# Nanobody replacements against a Chlorobiaceae phosphohistidine phosphatase

The nanobody covered a mostly helical surface of a Chlorobiaceae phosphohistidine phosphatase, where hydrophobic side chains lay among charged ones beside the C-terminal tail. All structures and binding outcomes here were computed predictions, not measurements.

Target sequence: MKTIYLVRHAKSDWGSAHTSDFNRTLNERGMKAAPFMASLLKAQQVLPDLVISSPAIRAITTAEIFCDILGYPKEHIEKRMEIYEGGAGRLLAIVQHITDISTTAMIFGHNPTMTAFSNLLAGSGIDCLTTCGVVRIDLDIKTWSEADAETGKLAWYDFPKKHQEQG

Starting nanobody: EVQLLESGGGLVQPGGSLRLSCAASGFTSSFSWDSWVRQAPGKGPEWVSGILTSYGLTYYADSVKGRFTISRDNSKNTLYLQMNSLRAEDTAVYYCARMDLGRGYGGSDYRGQGTLVTVSS

In silico complex, binder last:
Amino acid sequence: MKTIYLVRHAKSDWGSAHTSDFNRTLNERGMKAAPFMASLLKAQQVLPDLVISSPAIRAITTAEIFCDILGYPKEHIEKRMEIYEGGAGRLLAIVQHITDISTTAMIFGHNPTMTAFSNLLAGSGIDCLTTCGVVRIDLDIKTWSEADAETGKLAWYDFPKKHQEQG
Amino acid sequence: EVQLLESGGGLVQPGGSLRLSCAASGFTSSFSWDSWVRQAPGKGPEWVSGILTSYGLTYYADSVKGRFTISRDNSKNTLYLQMNSLRAEDTAVYYCARMDLGRGYGGSDYRGQGTLVTVSS
């Protein structure tokens, strides 16, 4: 049994003419959503033994906030440019090459790839993974190399707006 | 009657320092995301710095890293922003903001009325 958490980075600014897409930072909403969602995961005792992130600023910042709250050492985050540049197929290849000592991976990335990958692995039916949305997929596999289409089942999907106070 | 009240703004020359304070009242939770957000004339809001109060973990926008320090005195329920090596581009209205992390998203989000910082020769 292997577990994957897929996280779309928290909300960012559109950027300026002088800011590359790679260097776009989280906006105020994103800086609020990341600690909120991480605190929910902490309350559920979620603790990955491997964290992988796109190196784009909005993704790695989200990952660092999650790691701080969950108790994963930020210096151990694996940065993979393929998550920024590639699609679901490249993300699958990353997952297939995870060492089998790891059983629970958390991966921070971007749409449309995160949405596509969750549907690839689990047939999750998610139309558009929201910013700072978190998908848990449980894979019935013994080794990561066995990860492939429909080897996983969607355990749950959570996101900030789901927890808005009713007023 | 939850309130956030900023103070400490003013006129300062480039290279100078200011310390902003944000007094909080009416809050009962000690687990929150507290932050400073600024808005320069003609621009949208820019997040400046944040602190996770229970963890003491601090975060900064790249534009202020190394120059600004966020801190909190829990006994006084007061958030601070120490601003050093001020530049003209730091001119803005500075707001403190607080989100209680144990109460749900969005509905427990509070923001003060702001304090003006002007950096000019």
């Amino acid at each position: 049994m292997k577990t994957i958490y897929l996280v779309r980075h928290a909300k960012s600014d559109w950027g300026s003419a002088h800011t590359s897409d790679f260097n776009r930072t989280l906006n105020e909403r994103g800086m609020k959503a990341a600690p909120f969602m991480a605190s929910l995961l902490k309350a559920q005792q979620v603790l990955p033994d491997l964290v992988i992130s796109s190196p784009a600023i909005r993704a790695i910042t989200t990952a660092e906030i999650f790691c701080d709250i969950l108790g994963y050492p930020k210096e151990h985050i694996e940065k993979r440019m393929e998550i920024y540049e590639g699609g679901a197929g490249r993300l699958l290849a990353i997952v297939q090459h995870i060492t089998d000592i790891s059983t629970t991976a958390m991966i921070f990335g971007h749409n449309p790839t995160m949405t596509a990958f969750s549907n690839l692995l689990a047939g999750s039916g998610i139309d558009c993974l929201t910013t700072c949305g978190v998908v848990r997929i449980d894979l019935d596999i013994k080794t990561w190399s066995e990860a492939d289409a429909e080897t996983g089942k969607l355990a749950w999907y959570d996101f900030p707006k789901k927890h808005q106070e009713q007023g | 009657e939850v309130q956030l009240l900023e103070s400490g703004g003013g006129l300062v020359q480039p290279g100078g320092s200011l310390r902003l304070s944000c007094a909080a009242s009416g809050f009962t939770s000690s687990f929150s995301w507290d932050s400073w957000v600024r808005q320069a004339p003609g621009k949208g809001p820019e997040w400046v710095s944040g602190i996770l109060t229970s963890y003491g973990l601090t975060y900064y926008a790249d534009s202020v890293k190394g120059r600004f320090t966020i801190s909190r005195d829990n006994s006084k329920n007061t958030l601070y922003l120490q601003m050093n090596s001020l530049r003209a581009e730091d001119t803005a209205v500075y707001y403190c903001a607080r989100m209680d992390l144990g109460r749900g998203y969005g509905g427990s989000d509070y923001r003060g009325q702001g304090t003006l910082v002007t950096v000019s020769s």

Numbering runs sequentially along each chain, not by an antibody scheme. Each step altered the current lead, initially the starting nanobody, and was judged against it.

## Step 1: W33Y

Tyrosine replaced W33 in the binder's CDR1 loop, which rested on target M31, K32 and P35. Given W33Y, the nanobody was predicted to bind worse. No reliable pose emerged, leaving the cause unclear.

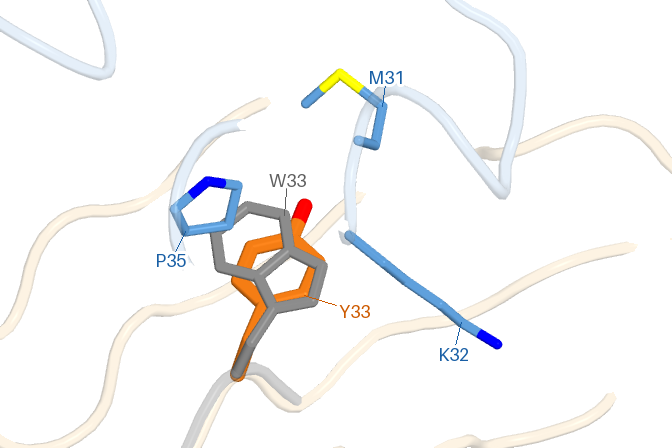
W33Y laid onto the earlier pose, with the old side chain gray, the new one orange, and target M31, K32 and P35 blue. Only one of the repeated predictions is pictured each time, with dashes for its possible hydrogen bonds; the text follows the consensus of the predictions, so the two can differ.

## Step 2: Y59K

Lysine replaced CDR2's Y59, which touched target I65 and hydrogen-bonded to D68. Predicted binding with Y59K worsened. The complex could not be modelled confidently, but a positive charge near D68 apparently could not substitute for the ring.

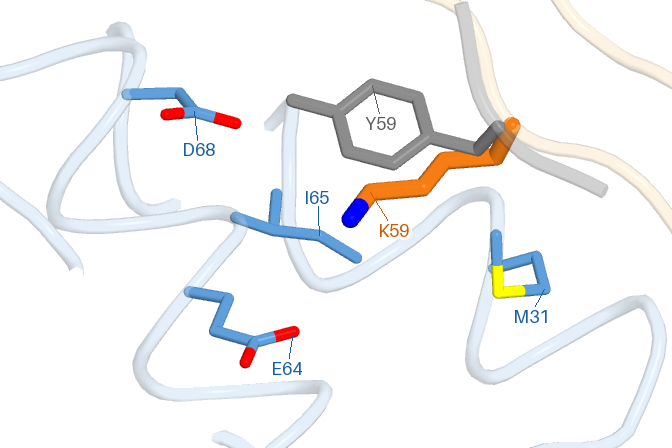
Y59K beside target M31, E64, I65 and D68.

## Step 3: W33Y/S108D

This step changed W33, over target M31, K32 and P35, together with CDR3's S108, which grazed target E165. The computed effect was a reduction in binding. The pose was uncertain, and since W33Y alone had also lost ground, the aspartate's share was unknown.

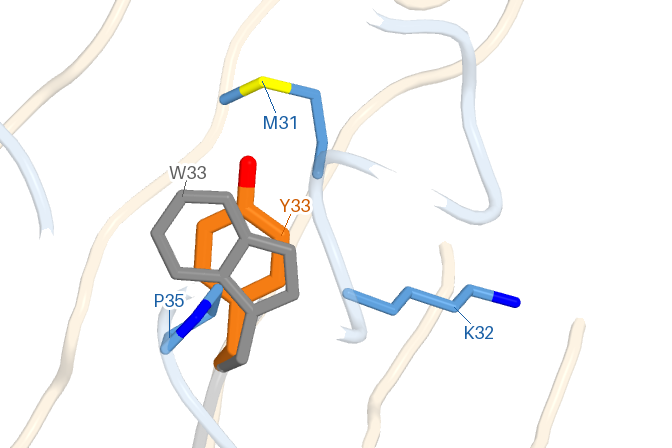
W33Y laid onto the earlier pose, with target M31, K32 and P35.

## Step 4: Y59I

Isoleucine took the place of Y59, against target I65 and D68. With Y59I, the nanobody was expected to bind worse. No dependable pose resulted, but hydrophobicity without a ring or hydrogen-bond donor seemed insufficient.

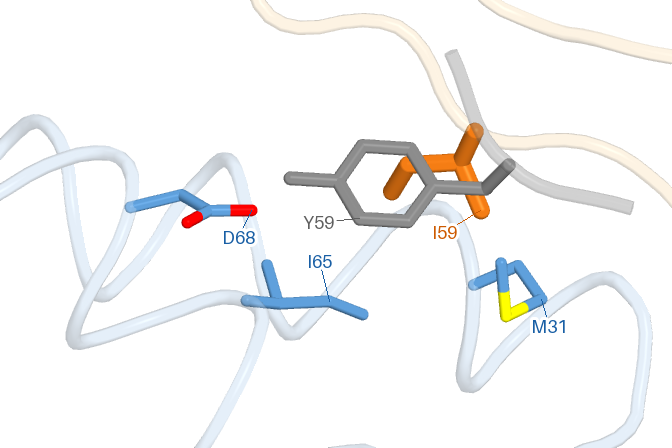
Y59I beside target M31, I65 and D68.

## Step 5: Y55W/S108E

Before these replacements, CDR2's Y55 leaned on target I69, and S108 brushed target E165. Modelled binding with Y55W/S108E worsened. Without a trustworthy pose, tryptophan's bulk and repulsion between glutamates both remained possible causes.

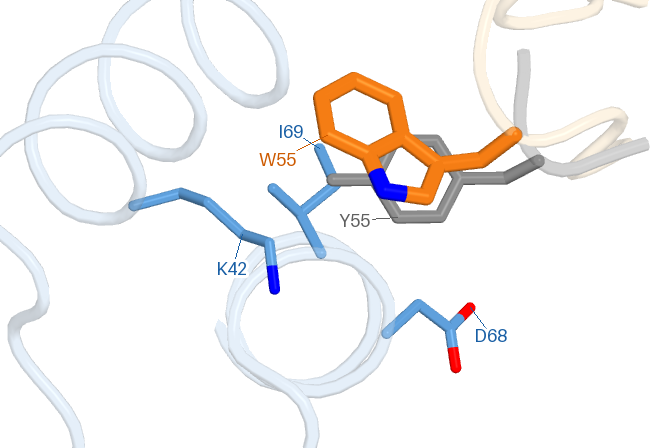
Y55W beside target K42, D68 and I69.

## Step 6: R103S

Serine replaced CDR3's R103, which only just reached target E165. The predicted effect was weaker binding. The variant's placement was uncertain, though removing a positive charge near the glutamate may have mattered.

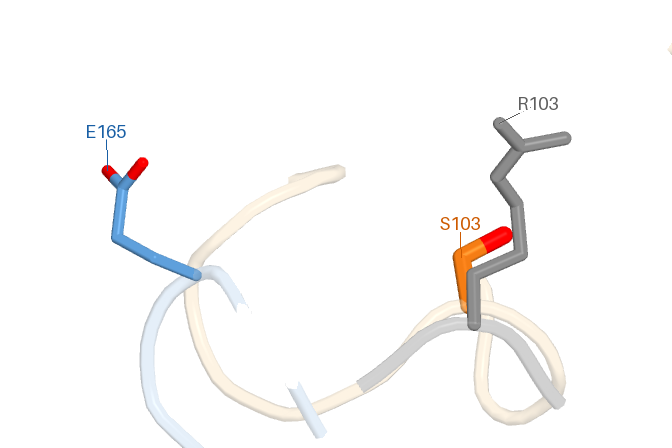
R103S beside target E165.

## Step 7: Y105F

This replacement removed the hydroxyl from CDR3's Y105, which sat against target A33, F36, P160, H163 and Q164. Given Y105F, the nanobody was predicted to bind far better, and it became the current lead.

F105 kept a backbone-to-backbone hydrogen bond with target H163, left Q164 and added R29 and K32, while binder R103 settled against target E165. This largely nonpolar pocket probably preferred a ring with no hydroxyl to strip of water.

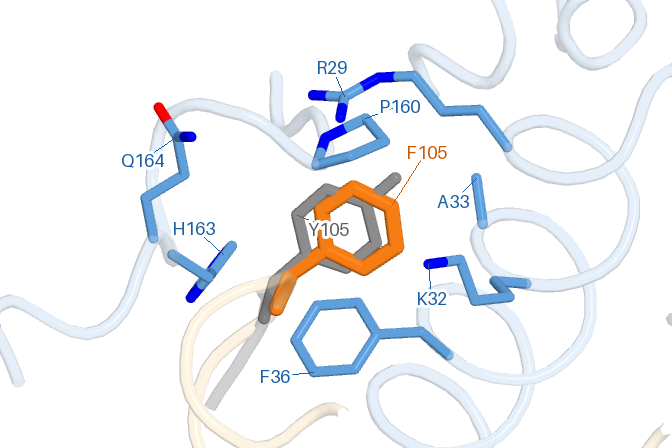
Y105F among target R29, K32, A33, F36, P160, H163 and Q164.

## Step 8: G104F

Phenylalanine replaced CDR3's G104, which skimmed target F36, H163 and E165. Computed binding with G104F worsened. The ring merely grazed F36. Binder M99 gained contact with that target residue, but R103 lost its packing and salt bridge with target E165, and F105 lost target R29. The bulk probably displaced the loop.

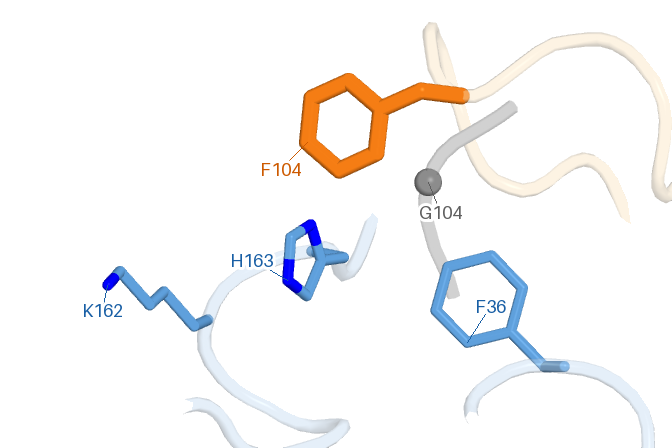
G104F, with the old binder laid onto the new pose, beside target F36, K162 and H163.

## Step 9: F105I

Isoleucine replaced F105 among target R29, K32, A33, F36, P160 and H163. The predicted effect was a large reduction in binding. No reliable pose was found, but a short, branched side chain plausibly could not span the pocket.

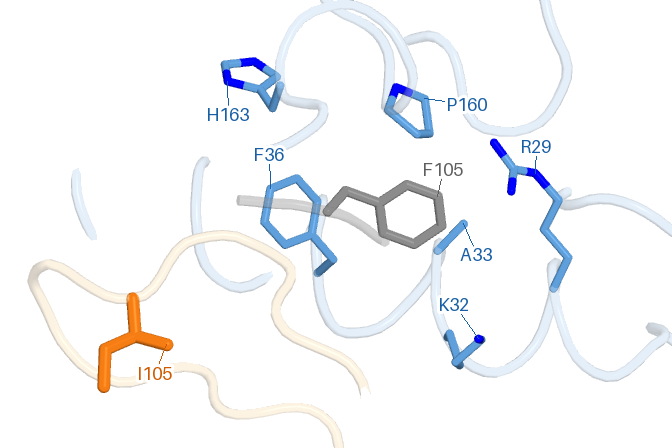
F105I laid onto the earlier pose, with target R29, K32, A33, F36, P160 and H163.

## Step 10: F105L

Leucine replaced F105 in the same pocket. With F105L, the nanobody was expected to bind far worse. The pose was again uncertain, but both aliphatic variants suggested that the pocket needed a flat aromatic ring.

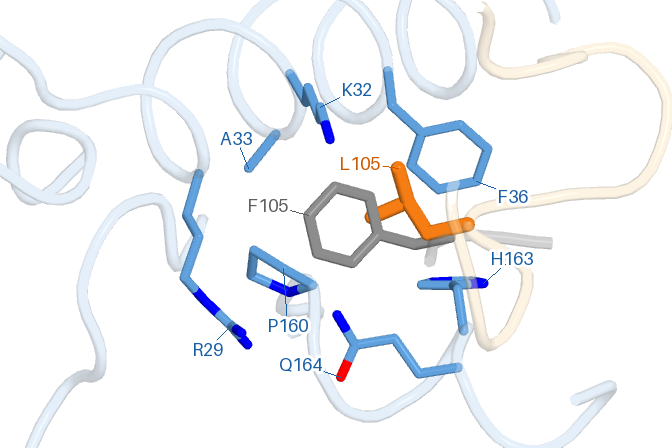
F105L among target R29, K32, A33, F36, P160, H163 and Q164.

## Step 11: R103Y

Tyrosine replaced R103, which lay against target E165 and formed a salt bridge with it. Predicted binding with R103Y worsened. Tyrosine hardly reached E165, and binder R111 came near the like-charged target K32. As with serine, the missing charge was a likely cause.

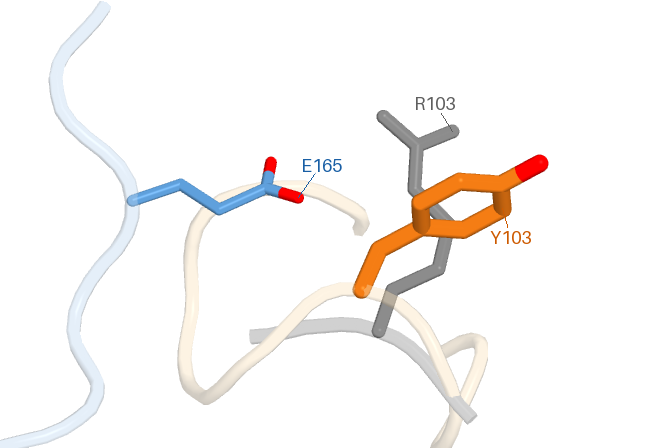
R103Y beside target E165.

## Step 12: L57Q/M99L

Before this step, CDR2's L57 touched target D68, and CDR3's M99 touched target K32. The computed effect of L57Q/M99L was a large reduction in binding. Both new residues kept those partners. Binder G104 gained a backbone hydrogen bond to target E165, while R103 stopped resting on it. These shifts did not explain so large a loss, and neither replacement could be singled out.

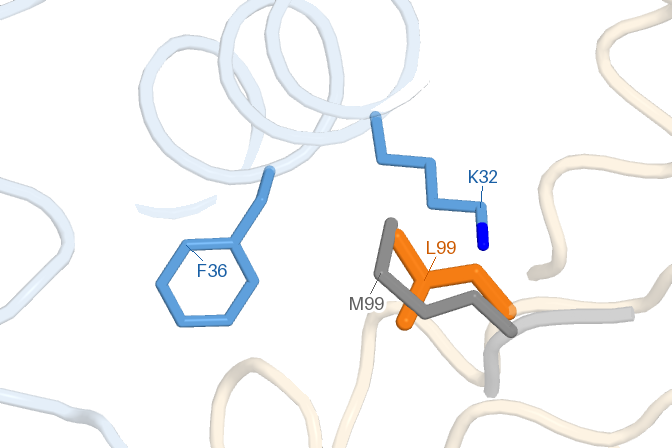
M99L beside target K32 and F36.

## Step 13: S108R

Arginine replaced S108, which lightly touched target E165. Given S108R, the nanobody was predicted to bind far worse. R108 made a backbone hydrogen bond to E165, but binder W33 lost its hydrogen bond to target M31's backbone, and R111 its salt bridge with target E28. Accommodating arginine may have shifted the wider interface.

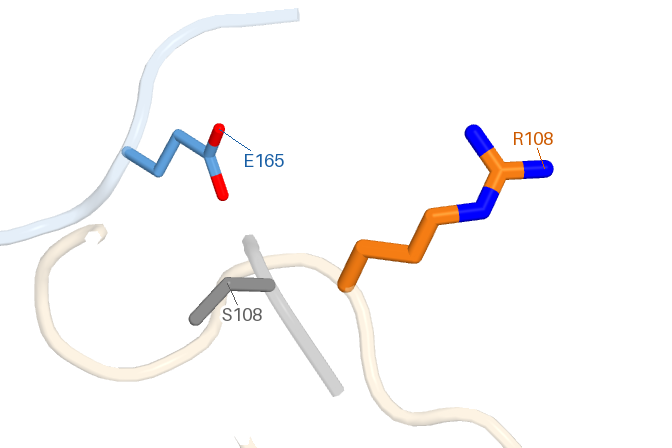
S108R beside target E165.

## Step 14: Y59W/G107A

This step enlarged both Y59, against target I65 and D68, and CDR3's G107, which grazed target E165. Modelled binding with Y59W/G107A improved, and both joined Y105F in the current lead.

W59 kept the I65 contact and D68 hydrogen bond while also lying against target D68 and I69, and A107 rested on target E165. Binder L57 gained target I69, while F31 lost target S39. A broader ring that still donated a hydrogen bond may have helped, as may alanine's methyl group, but their contributions were not separated.

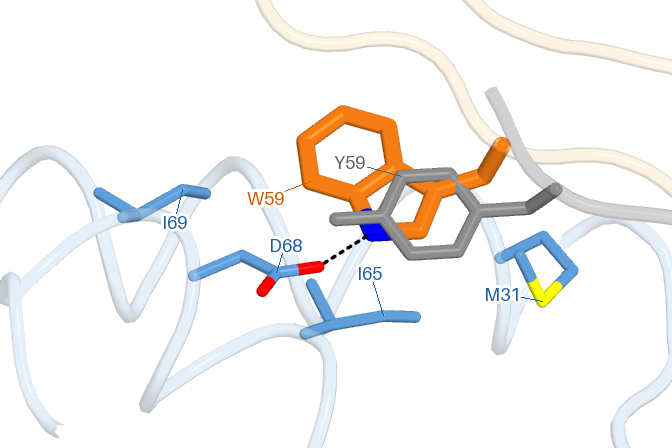
Y59W beside target M31, I65, D68 and I69.

## Step 15: G104P

Proline replaced G104, which brushed target F36, H163 and E165. The predicted effect was a large reduction in binding. No credible pose emerged. Together with G104F, this suggested that the loop needed glycine's small size or backbone freedom.

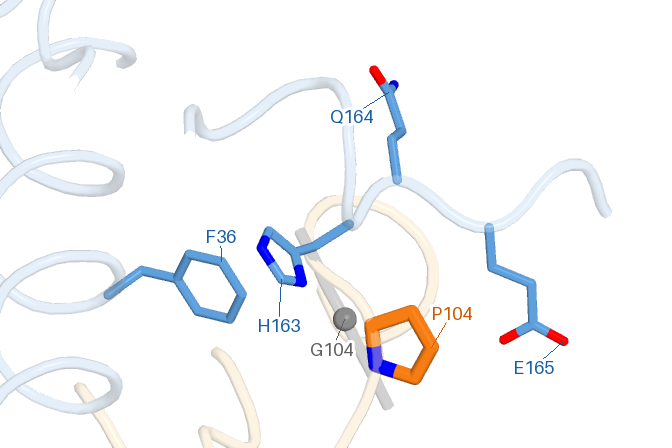
G104P beside target F36, H163, Q164 and E165.

## Step 16: A107N

Asparagine replaced A107, which rested on target E165. With A107N, the nanobody was expected to bind worse. N107 kept that contact, reached target Q164 and hydrogen-bonded to E165's backbone. These additions did not explain the loss, though desolvating the amide may have cost more than they returned.

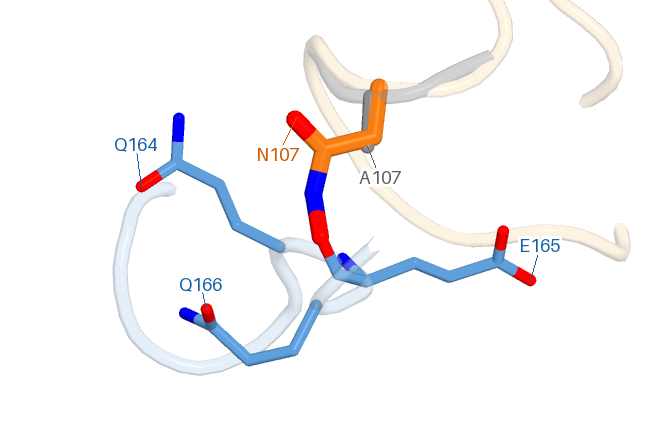
A107N beside target Q164, E165 and Q166.

## Step 17: L57S

Serine replaced L57, which now covered target D68 and I69. Computed binding with L57S worsened sharply. Serine hydrogen-bonded to D68, and binder F31 regained target S39, but W59 lost its D68 hydrogen bond and I69 contact. Leucine probably both shielded this patch and supported the tryptophan.

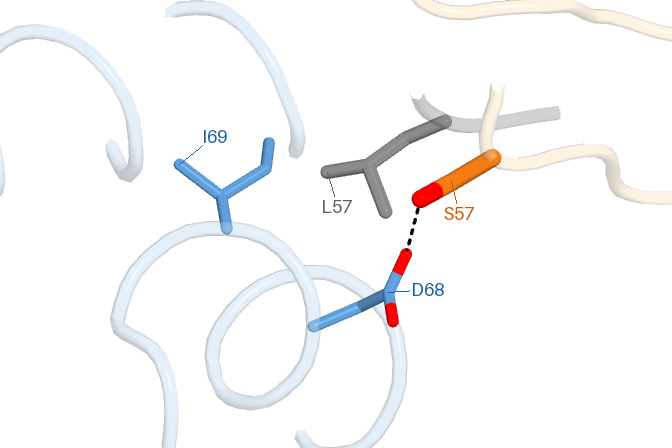
L57S beside target D68 and I69.

## Step 18: W33Y

Tyrosine replaced W33, which lay on target M31, K32 and P35 and hydrogen-bonded to M31's backbone. The predicted effect on binding was an improvement, and the replacement was kept.

Y33 preserved all those interactions, while binder W59 lost its packing against target D68, so the contacts did not explain the gain. The same replacement had been unfavorable in step 1, so its value apparently depended on the changes adopted since.

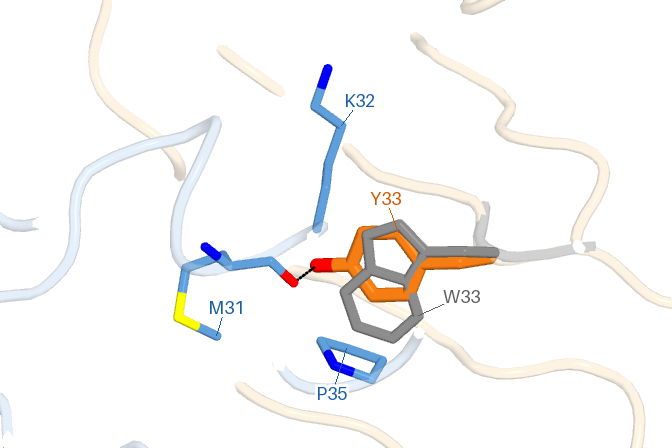
W33Y beside target M31, K32 and P35.

## The design with W33Y/Y59W/Y105F/G107A

The best design of the series carried these four replacements. Its interface was modelled confidently, and it was predicted to bind far better than the start.

Final nanobody: EVQLLESGGGLVQPGGSLRLSCAASGFTSSFSYDSWVRQAPGKGPEWVSGILTSYGLTWYADSVKGRFTISRDNSKNTLYLQMNSLRAEDTAVYYCARMDLGRGFGASDYRGQGTLVTVSS

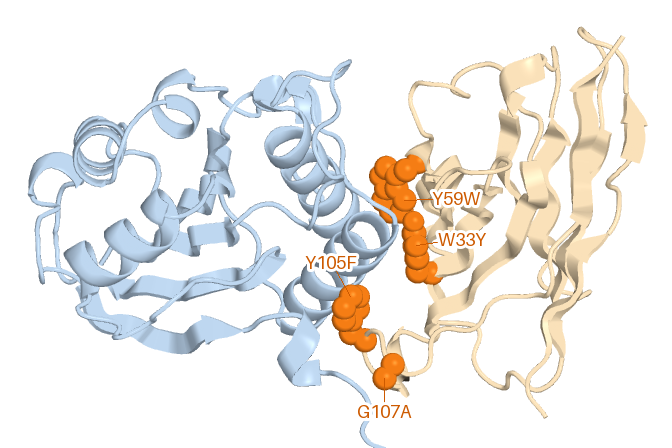
The final complex, with the target pale blue, the binder pale orange and the W33Y/Y59W/Y105F/G107A side chains as orange spheres.

## What this target wanted from a binder

The predictions most clearly favored phenylalanine at binder position 105, in the pocket around target A33, F36 and P160. Over target I65, D68 and I69, they favored leucine at 57 and an aromatic hydrogen-bond donor at 59. Position 33 placed another such ring on target M31, K32 and P35, with tyrosine preferred only in the later background. Near target E165, the preferred loop had arginine at 103, glycine at 104 and small residues at 107 and 108.

The final model also retained binder contacts that were never varied: V37, W47 and R111 with target E28, D109 with target K32, L52 with target I69, and L101 with target F36.

The predictions disfavored aliphatic residues at 105, losing the ring at 59 or the charge at 103, and adding bulk or rigidity at 104. They also disfavored serine at 57, asparagine at 107 and arginine at 108, each of which formed a new hydrogen bond yet weakened predicted binding.